The target is bacterial translation initiation factor IF-1.

Target sequence: MAKEELIEMEGKVTNVLRNQCYRVELENGKEVHAYTSGKMRRFRIRIVLGDKVILEMSPYDLTKGRINYRVKN

Starting nanobody, numbered sequentially along its chain: QWQLVESGGGLVQAGGSLRLSCTASGFTFSTLLLGWYRQTAGNEREWVAFISTKGSTLYADSVEGRFTISRDNAKNTVYLQMNSLKPEDTAVYYCAAYERKHRTLEATFYWGQGTPVTVSS

Predicted starting complex, target first:
Amino acid sequence: MAKEELIEMEGKVTNVLRNQCYRVELENGKEVHAYTSGKMRRFRIRIVLGDKVILEMSPYDLTKGRINYRVKN
Amino acid sequence: QWQLVESGGGLVQAGGSLRLSCTASGFTFSTLLLGWYRQTAGNEREWVAFISTKGSTLYADSVEGRFTISRDNAKNTVYLQMNSLKPEDTAVYYCAAYERKHRTLEATFYWGQGTPVTVSS
């Protein structure tokens, strides 16, 4: 059986929370509770309010996501 | 040198349809995250649609059910099929691409030049 496809989406950080967690607003206006990937933490990628990010989400839980990339302007 | 080139815009009556195309060069297309934005005079660009590398899609509420984003990796092209068009869909439509870099964990955002769409009543 094929592994379930995860959804990759862009969002904007609207709140910086504790423990490398963030509130992120998707382009459709939906809010996601997000956390940085372990690799991002090891690379010491800083995420600040207003940053655009790429999230990975399960179609079974669209309220949570993992931040894998910071969008560079 | 990279390019994103939109085409397919024009004048159409309300209720009509248009299909926009965006051809990308200078990228590994199959790895791009792709989308469409639109902009009216005096306003910020508004997101319209998004498609992942695996074909998962998401739409703005204002266009869901009327617009369909798709991609053809063999042709390095992303499409926006716009049906049941309304005057409020009048805008310049922009193709967008996110190029992700695994080495830096950064993504770079790229815009095309835009293709104008006018929907008359």

All structures and binding outcomes here are predictions from computer models of the complex, not measurements.

What happens with the binder replacement S56D, in CDR2?

Result: It is predicted to be neutral, and the starting design stays. Ser56 hydrogen-bonds to the target's Glu5 and rests against its Ile7. Asp56 keeps only the Ile7 contact, and the binder's Lys54 also loses touch with Glu5, so these links to Glu5 appear to count for little.

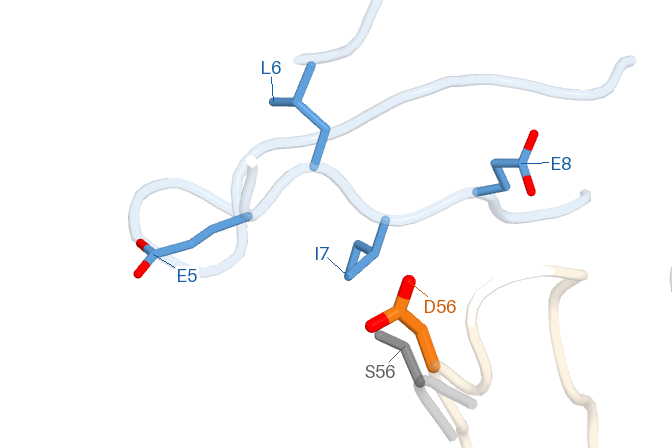
S56D is shown with the old side chain in gray, the new one in orange, and target residues Glu5, Leu6, Ile7 and Glu8 in blue. These views use one predicted model apiece and draw its polar contacts as dashes; the discussion ignores those that don't recur across predictions.

How does the design fare with L58V, further along CDR2?

Result: It scores far above the start and becomes the best design so far. Leu58 lies against the target's Met9 and Asn28, whereas Val58 lies against Ile7 and Met9. The binder's Phe50 gains contact with target Glu10 and Glu27, and its Ser52 with Glu8, although its Lys54 leaves Glu5. The shorter side chain may let CDR2 settle more closely on this target strand.

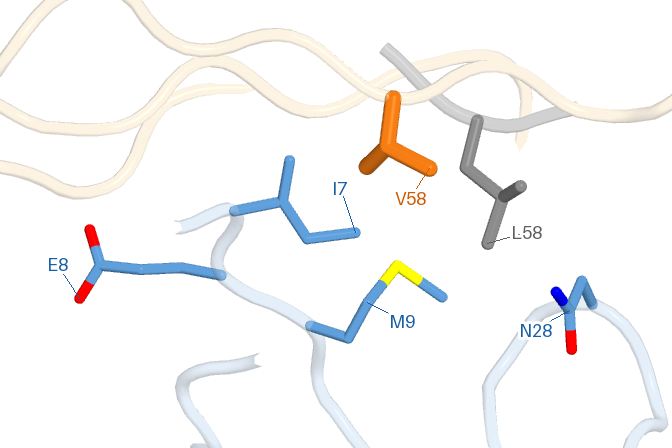
L58V is shown with target residues Ile7, Glu8, Met9 and Asn28.

What does Y98L do in CDR3?

Result: This step is computed to be unfavorable, so Tyr98 stays. The tyrosine hydrogen-bonds to the target's Glu10 and touches Glu10, Ile54 and Val71, while leucine reaches only Ile54. The binder's Phe109 picks up Glu10, but its Leu33 and Phe50 lose contacts. Tyrosine probably suits this mixed surface by offering a ring to the nonpolar residues and a hydroxyl to the acid.

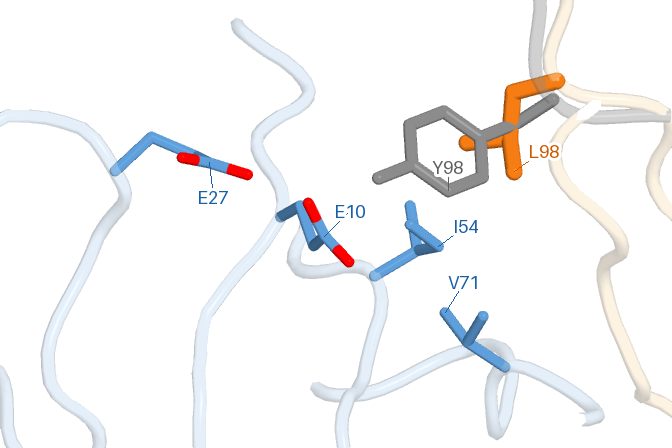
Y98L appears beside target residues Glu10, Glu27, Ile54 and Val71.

What if S56M in CDR2 is paired with L105F in CDR3?

Result: The variant is expected to be a weaker binder, and neither replacement is kept. Met56 touches the target's Glu5 as well as Ile7, but gives up the hydrogen bond that Ser56 now makes to the backbone of target Leu6. Phe105 retains leucine's contacts with target Lys39, Met40, Phe43 and Arg70, and adds Ile45. Reaching more residues does not ensure a better fit, though the cost cannot be assigned to either replacement alone.

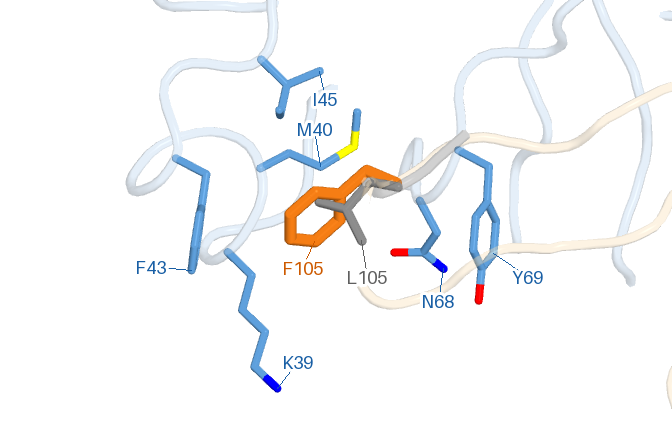
L105F is shown among target residues Lys39, Met40, Phe43 and Ile45.

How does L33M, in CDR1, compare?

Result: It scores level with the best design so far and is not carried forward. Leu33 sits against the target's Glu8 and Ile54, and methionine holds both while extending to Met9. Elsewhere, polar links are both gained and lost. Either nonpolar side chain seems adequate here.

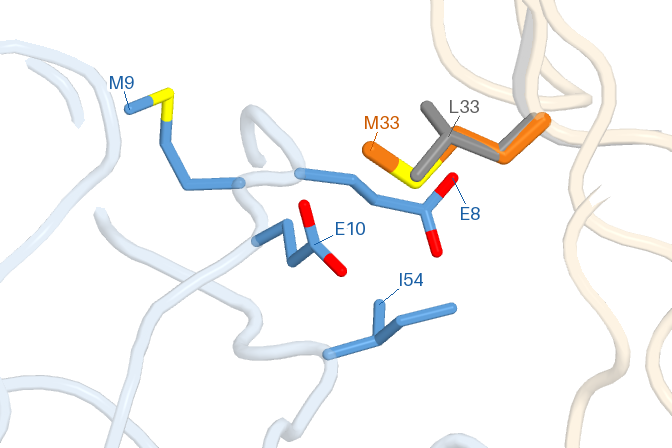
L33M is shown with target residues Glu8, Met9, Glu10 and Ile54.

What comes of combining S56A in CDR2 with K101D in CDR3?

Result: The pair is predicted to be beneficial, and both are kept. Ala56 loses serine's hydrogen bond to target Leu6 but contacts Glu5 along with Ile7, and the binder's Leu105 now reaches target Ile45. Binder residue 101 only grazes the target's Tyr69, as lysine or as aspartate. The direct contacts change at position 56, but removing a positive charge from CDR3 could matter too.

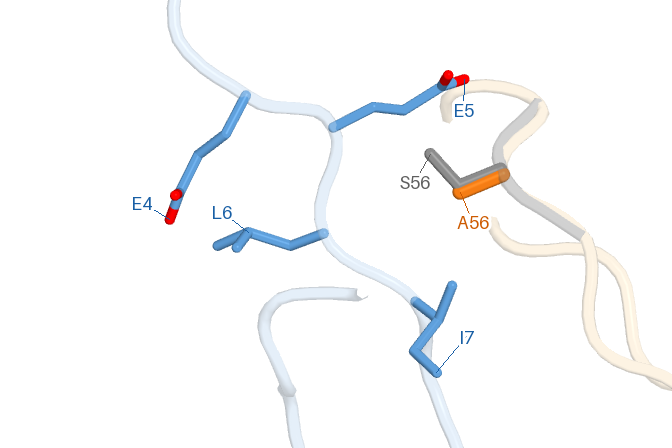
S56A appears beside target residues Glu4, Glu5, Leu6 and Ile7.

What is the effect of L105E in CDR3?

Result: It is predicted to be strongly deleterious, so Leu105 stays. Glutamate forms a salt bridge with the target's Lys39 and keeps the backbone hydrogen bond with Arg70, but loses leucine's contact with Phe43. The binder's Ala107 also comes away from target Val71. The salt bridge probably cannot repay the cost of pulling a charged group out of water into the greasy patch around target Met40 and Ile45.

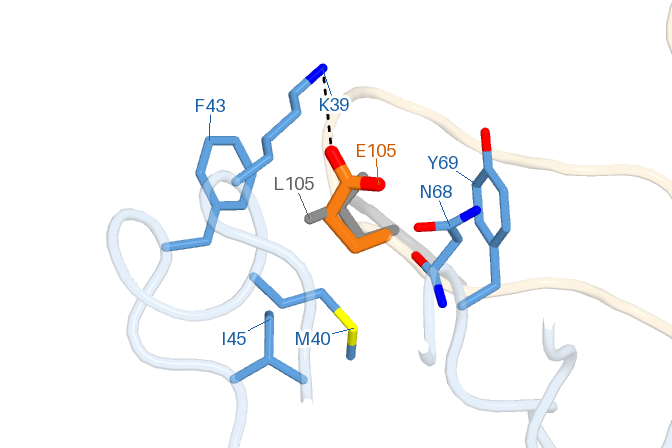
L105E is shown among target residues Lys39, Met40, Phe43 and Ile45.

What happens with D101N in the same loop?

Result: The step is computed to be neutral, and Asp101 remains. Both side chains merely brush the target's Tyr69. A negative charge thus seems unnecessary here, although this does not reveal whether the earlier gain comes from adding Ala56 or removing Lys101.

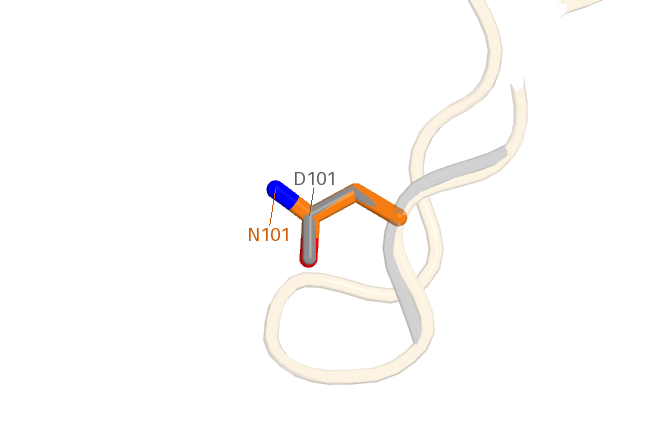
D101N is shown with no target residue close enough to be drawn.

How does T104D, also in CDR3, fare?

Result: It scores about the same as the best design so far, which keeps Thr104. Threonine and aspartate each make only glancing contact with the target's Ile45. An acid is probably tolerated here, unlike at neighboring position 105, because it lies at the fringe of the interface.

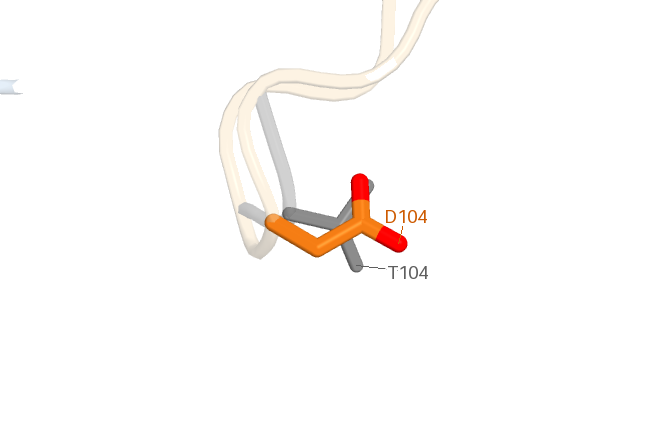
T104D appears without target residues, none being near enough to draw.

What does R100T do in CDR3?

Result: It is predicted to be harmless, with no gain, and Arg100 stays. Arginine forms a salt bridge with the target's Glu8 and leans on its Tyr69, while threonine keeps only the Tyr69 contact. The bridge seems to add little, as is common when water competes for the charges.

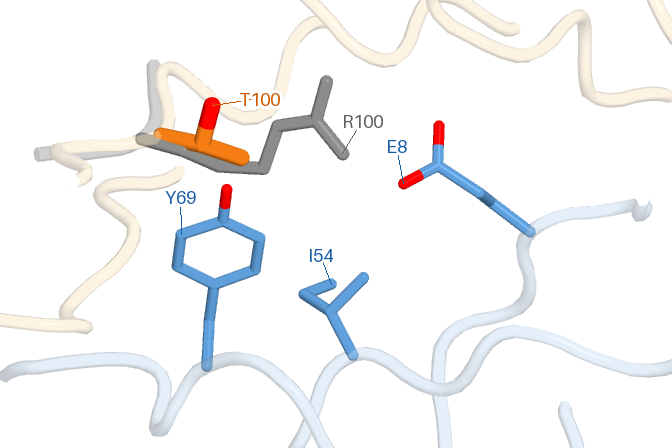
R100T is shown with target residues Glu8, Ile54 and Tyr69.

What about T57V in CDR2?

Result: No appreciable change in binding is expected, and Thr57 is retained. The replacement swaps a hydroxyl for a methyl group in a side chain of similar shape. Either residue hardly meets the target's Ile7, so there is probably little to gain or lose.

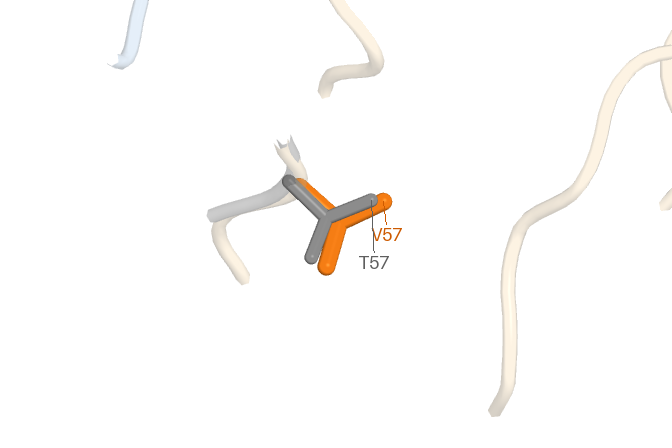
T57V is shown with no target residue in drawing range.

How does the design respond to F109T, late in CDR3?

Result: The replacement is computed to be favorable and is carried forward. Phe109 has no consistent contact with the target, and Thr109 only skims its Val71. Elsewhere, the binder's framework residue Tyr37 gains a hydrogen bond to target Glu10, while its Tyr98 loses contact with Val71. The effect may be indirect, as the contacts at position 109 do not explain it.

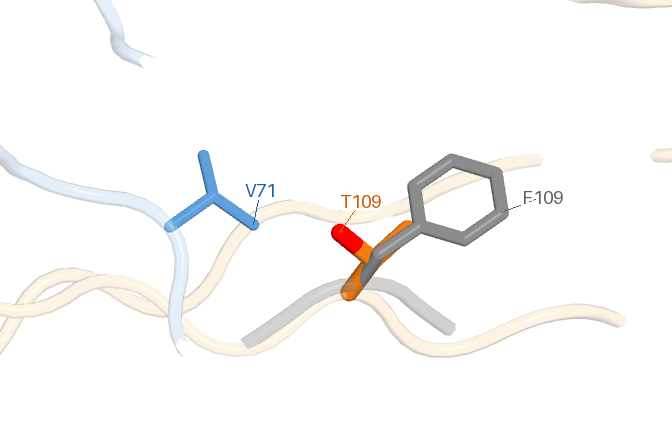
F109T appears beside target residue Val71.

What follows from H102E in CDR3?

Result: This step is predicted to be helpful and joins the best design so far. His102 has a backbone hydrogen bond to the target's Lys39. Glu102 instead forms a salt bridge with that lysine, and both hydrogen-bonds to and rests against target Tyr69, which the binder's Leu105 now touches too. A carboxylate seems well placed here, pairing with Lys39 while leaving leucine in the nonpolar patch.

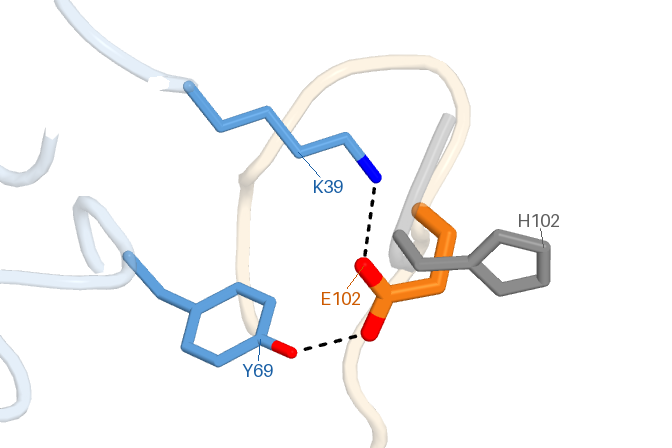
H102E is shown with target residues Lys39 and Tyr69.

What if V58Y in CDR2 and E102I in CDR3 are made together?

Result: The variant scores far below the best design so far, and both are dropped. Ile102 loses the salt bridge to target Lys39 and the links to Tyr69, leaving a backbone hydrogen bond to Lys39. Tyr58 still meets target Ile7 and Met9, but the binder's Trp47 loses Met9 and its Phe50 loses Glu10 and Glu27. Both crowding at position 58 and lost polar pairing at 102 are plausible causes, and this step cannot separate them.

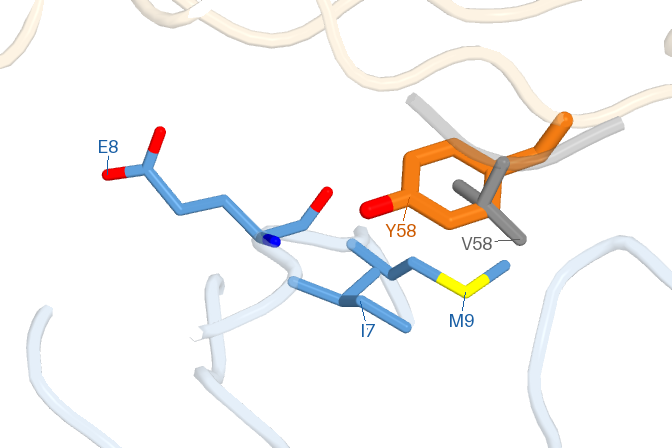
V58Y appears beside target residues Ile7, Glu8 and Met9.

How do K54R in CDR2 and R100L in CDR3 fare as a pair?

Result: Together they are predicted to be neutral, and neither is adopted. Lys54 touches the target's Glu5, whereas Arg54 shifts to Lys3 and Glu4, bringing its positive charge near that of Lys3. Leu100 stays against target Tyr69 without the salt bridge to Glu8, and the binder's Leu105 loses Tyr69. Again the bridge looks dispensable.

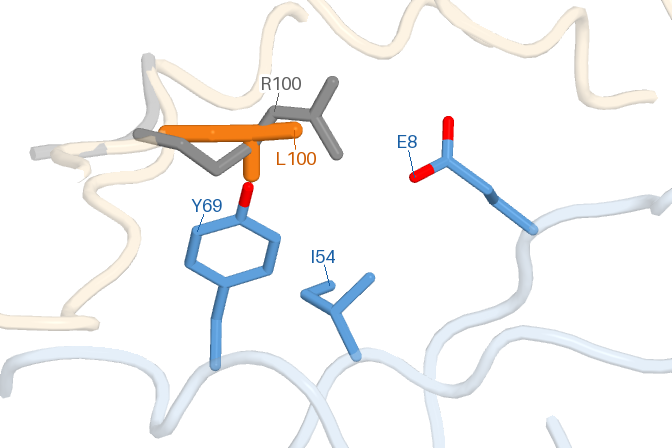
R100L is shown with target residues Glu8, Ile54 and Tyr69.

What happens when T53P in CDR2 accompanies R100Q in CDR3?

Result: The pair scores on a par with the best design so far and is not kept. Proline, which has no backbone NH, loses threonine's backbone hydrogen bond to the target's Glu8. Gln100 gives up the salt bridge to Glu8 but still touches target Tyr69. These polar links appear to matter little, though the replacements could mask each other's effects.

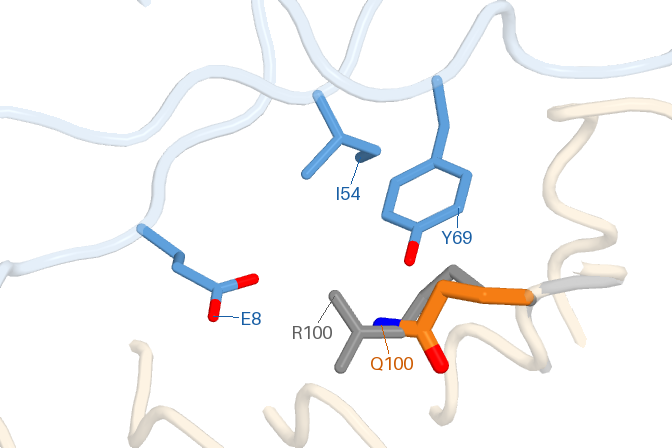
R100Q appears beside target residues Glu8, Ile54 and Tyr69.

What does F50Y do in CDR2?

Result: It is computed to be neither favorable nor unfavorable, so Phe50 stays. Phenylalanine lies across the target's Met9, Glu10 and Glu27, and tyrosine keeps Met9 and Glu27. The added hydroxyl finds no hydrogen bond on the target, which suggests that the shared ring does the work.

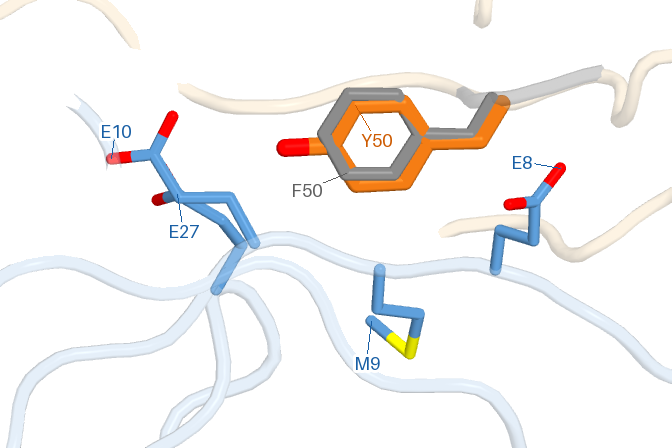
F50Y is shown with target residues Glu8, Met9, Glu10 and Glu27.

Which design ranks highest overall?

The design carrying S56A, L58V, K101D, H102E and F109T scores far above the start, and its interface is predicted with confidence.

Its sequence: QWQLVESGGGLVQAGGSLRLSCTASGFTFSTLLLGWYRQTAGNEREWVAFISTKGATVYADSVEGRFTISRDNAKNTVYLQMNSLKPEDTAVYYCAAYERDERTLEATTYWGQGTPVTVSS

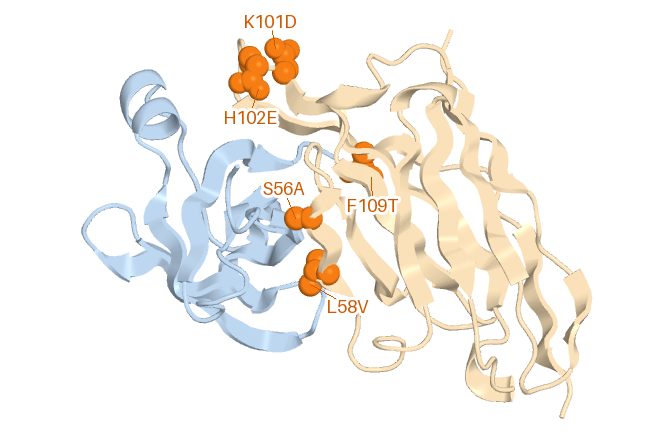
The whole final complex is shown with the target in pale blue, the binder in pale orange, and the side chains that differ from the start as orange spheres.

What does this target want from a binder?

In CDR3, the predictions favor leucine at 105, against the target's Lys39, Met40, Phe43 and Ile45, and glutamate at 102, paired with target Lys39 and Tyr69. They also favor tyrosine at 98, spanning target Glu10 and Ile54. The backbone of binder residues 105 and 107 fastens the loop through hydrogen bonds with target Arg70 and Lys72.

Along the target strand from Ile7 to Glu10, the models prefer a compact valine at binder position 58, alongside the aromatic Tyr37, Trp47 and Phe50. Alanine at 56 is favored in combination with K101D, and threonine is preferred to phenylalanine at 109 for reasons that remain unclear. Binder positions 33, 50, 53, 54, 57, 100 and 104 tolerate the replacements tried.

The predictions argue against an acid at 105, leucine at 98, bulkier residues at 56 and 105 together, and tyrosine at 58 combined with isoleucine at 102. A salt bridge to the target's Lys39 accompanies a gain from position 102 and a large loss from position 105, so charge is best placed where it leaves the nonpolar packing intact.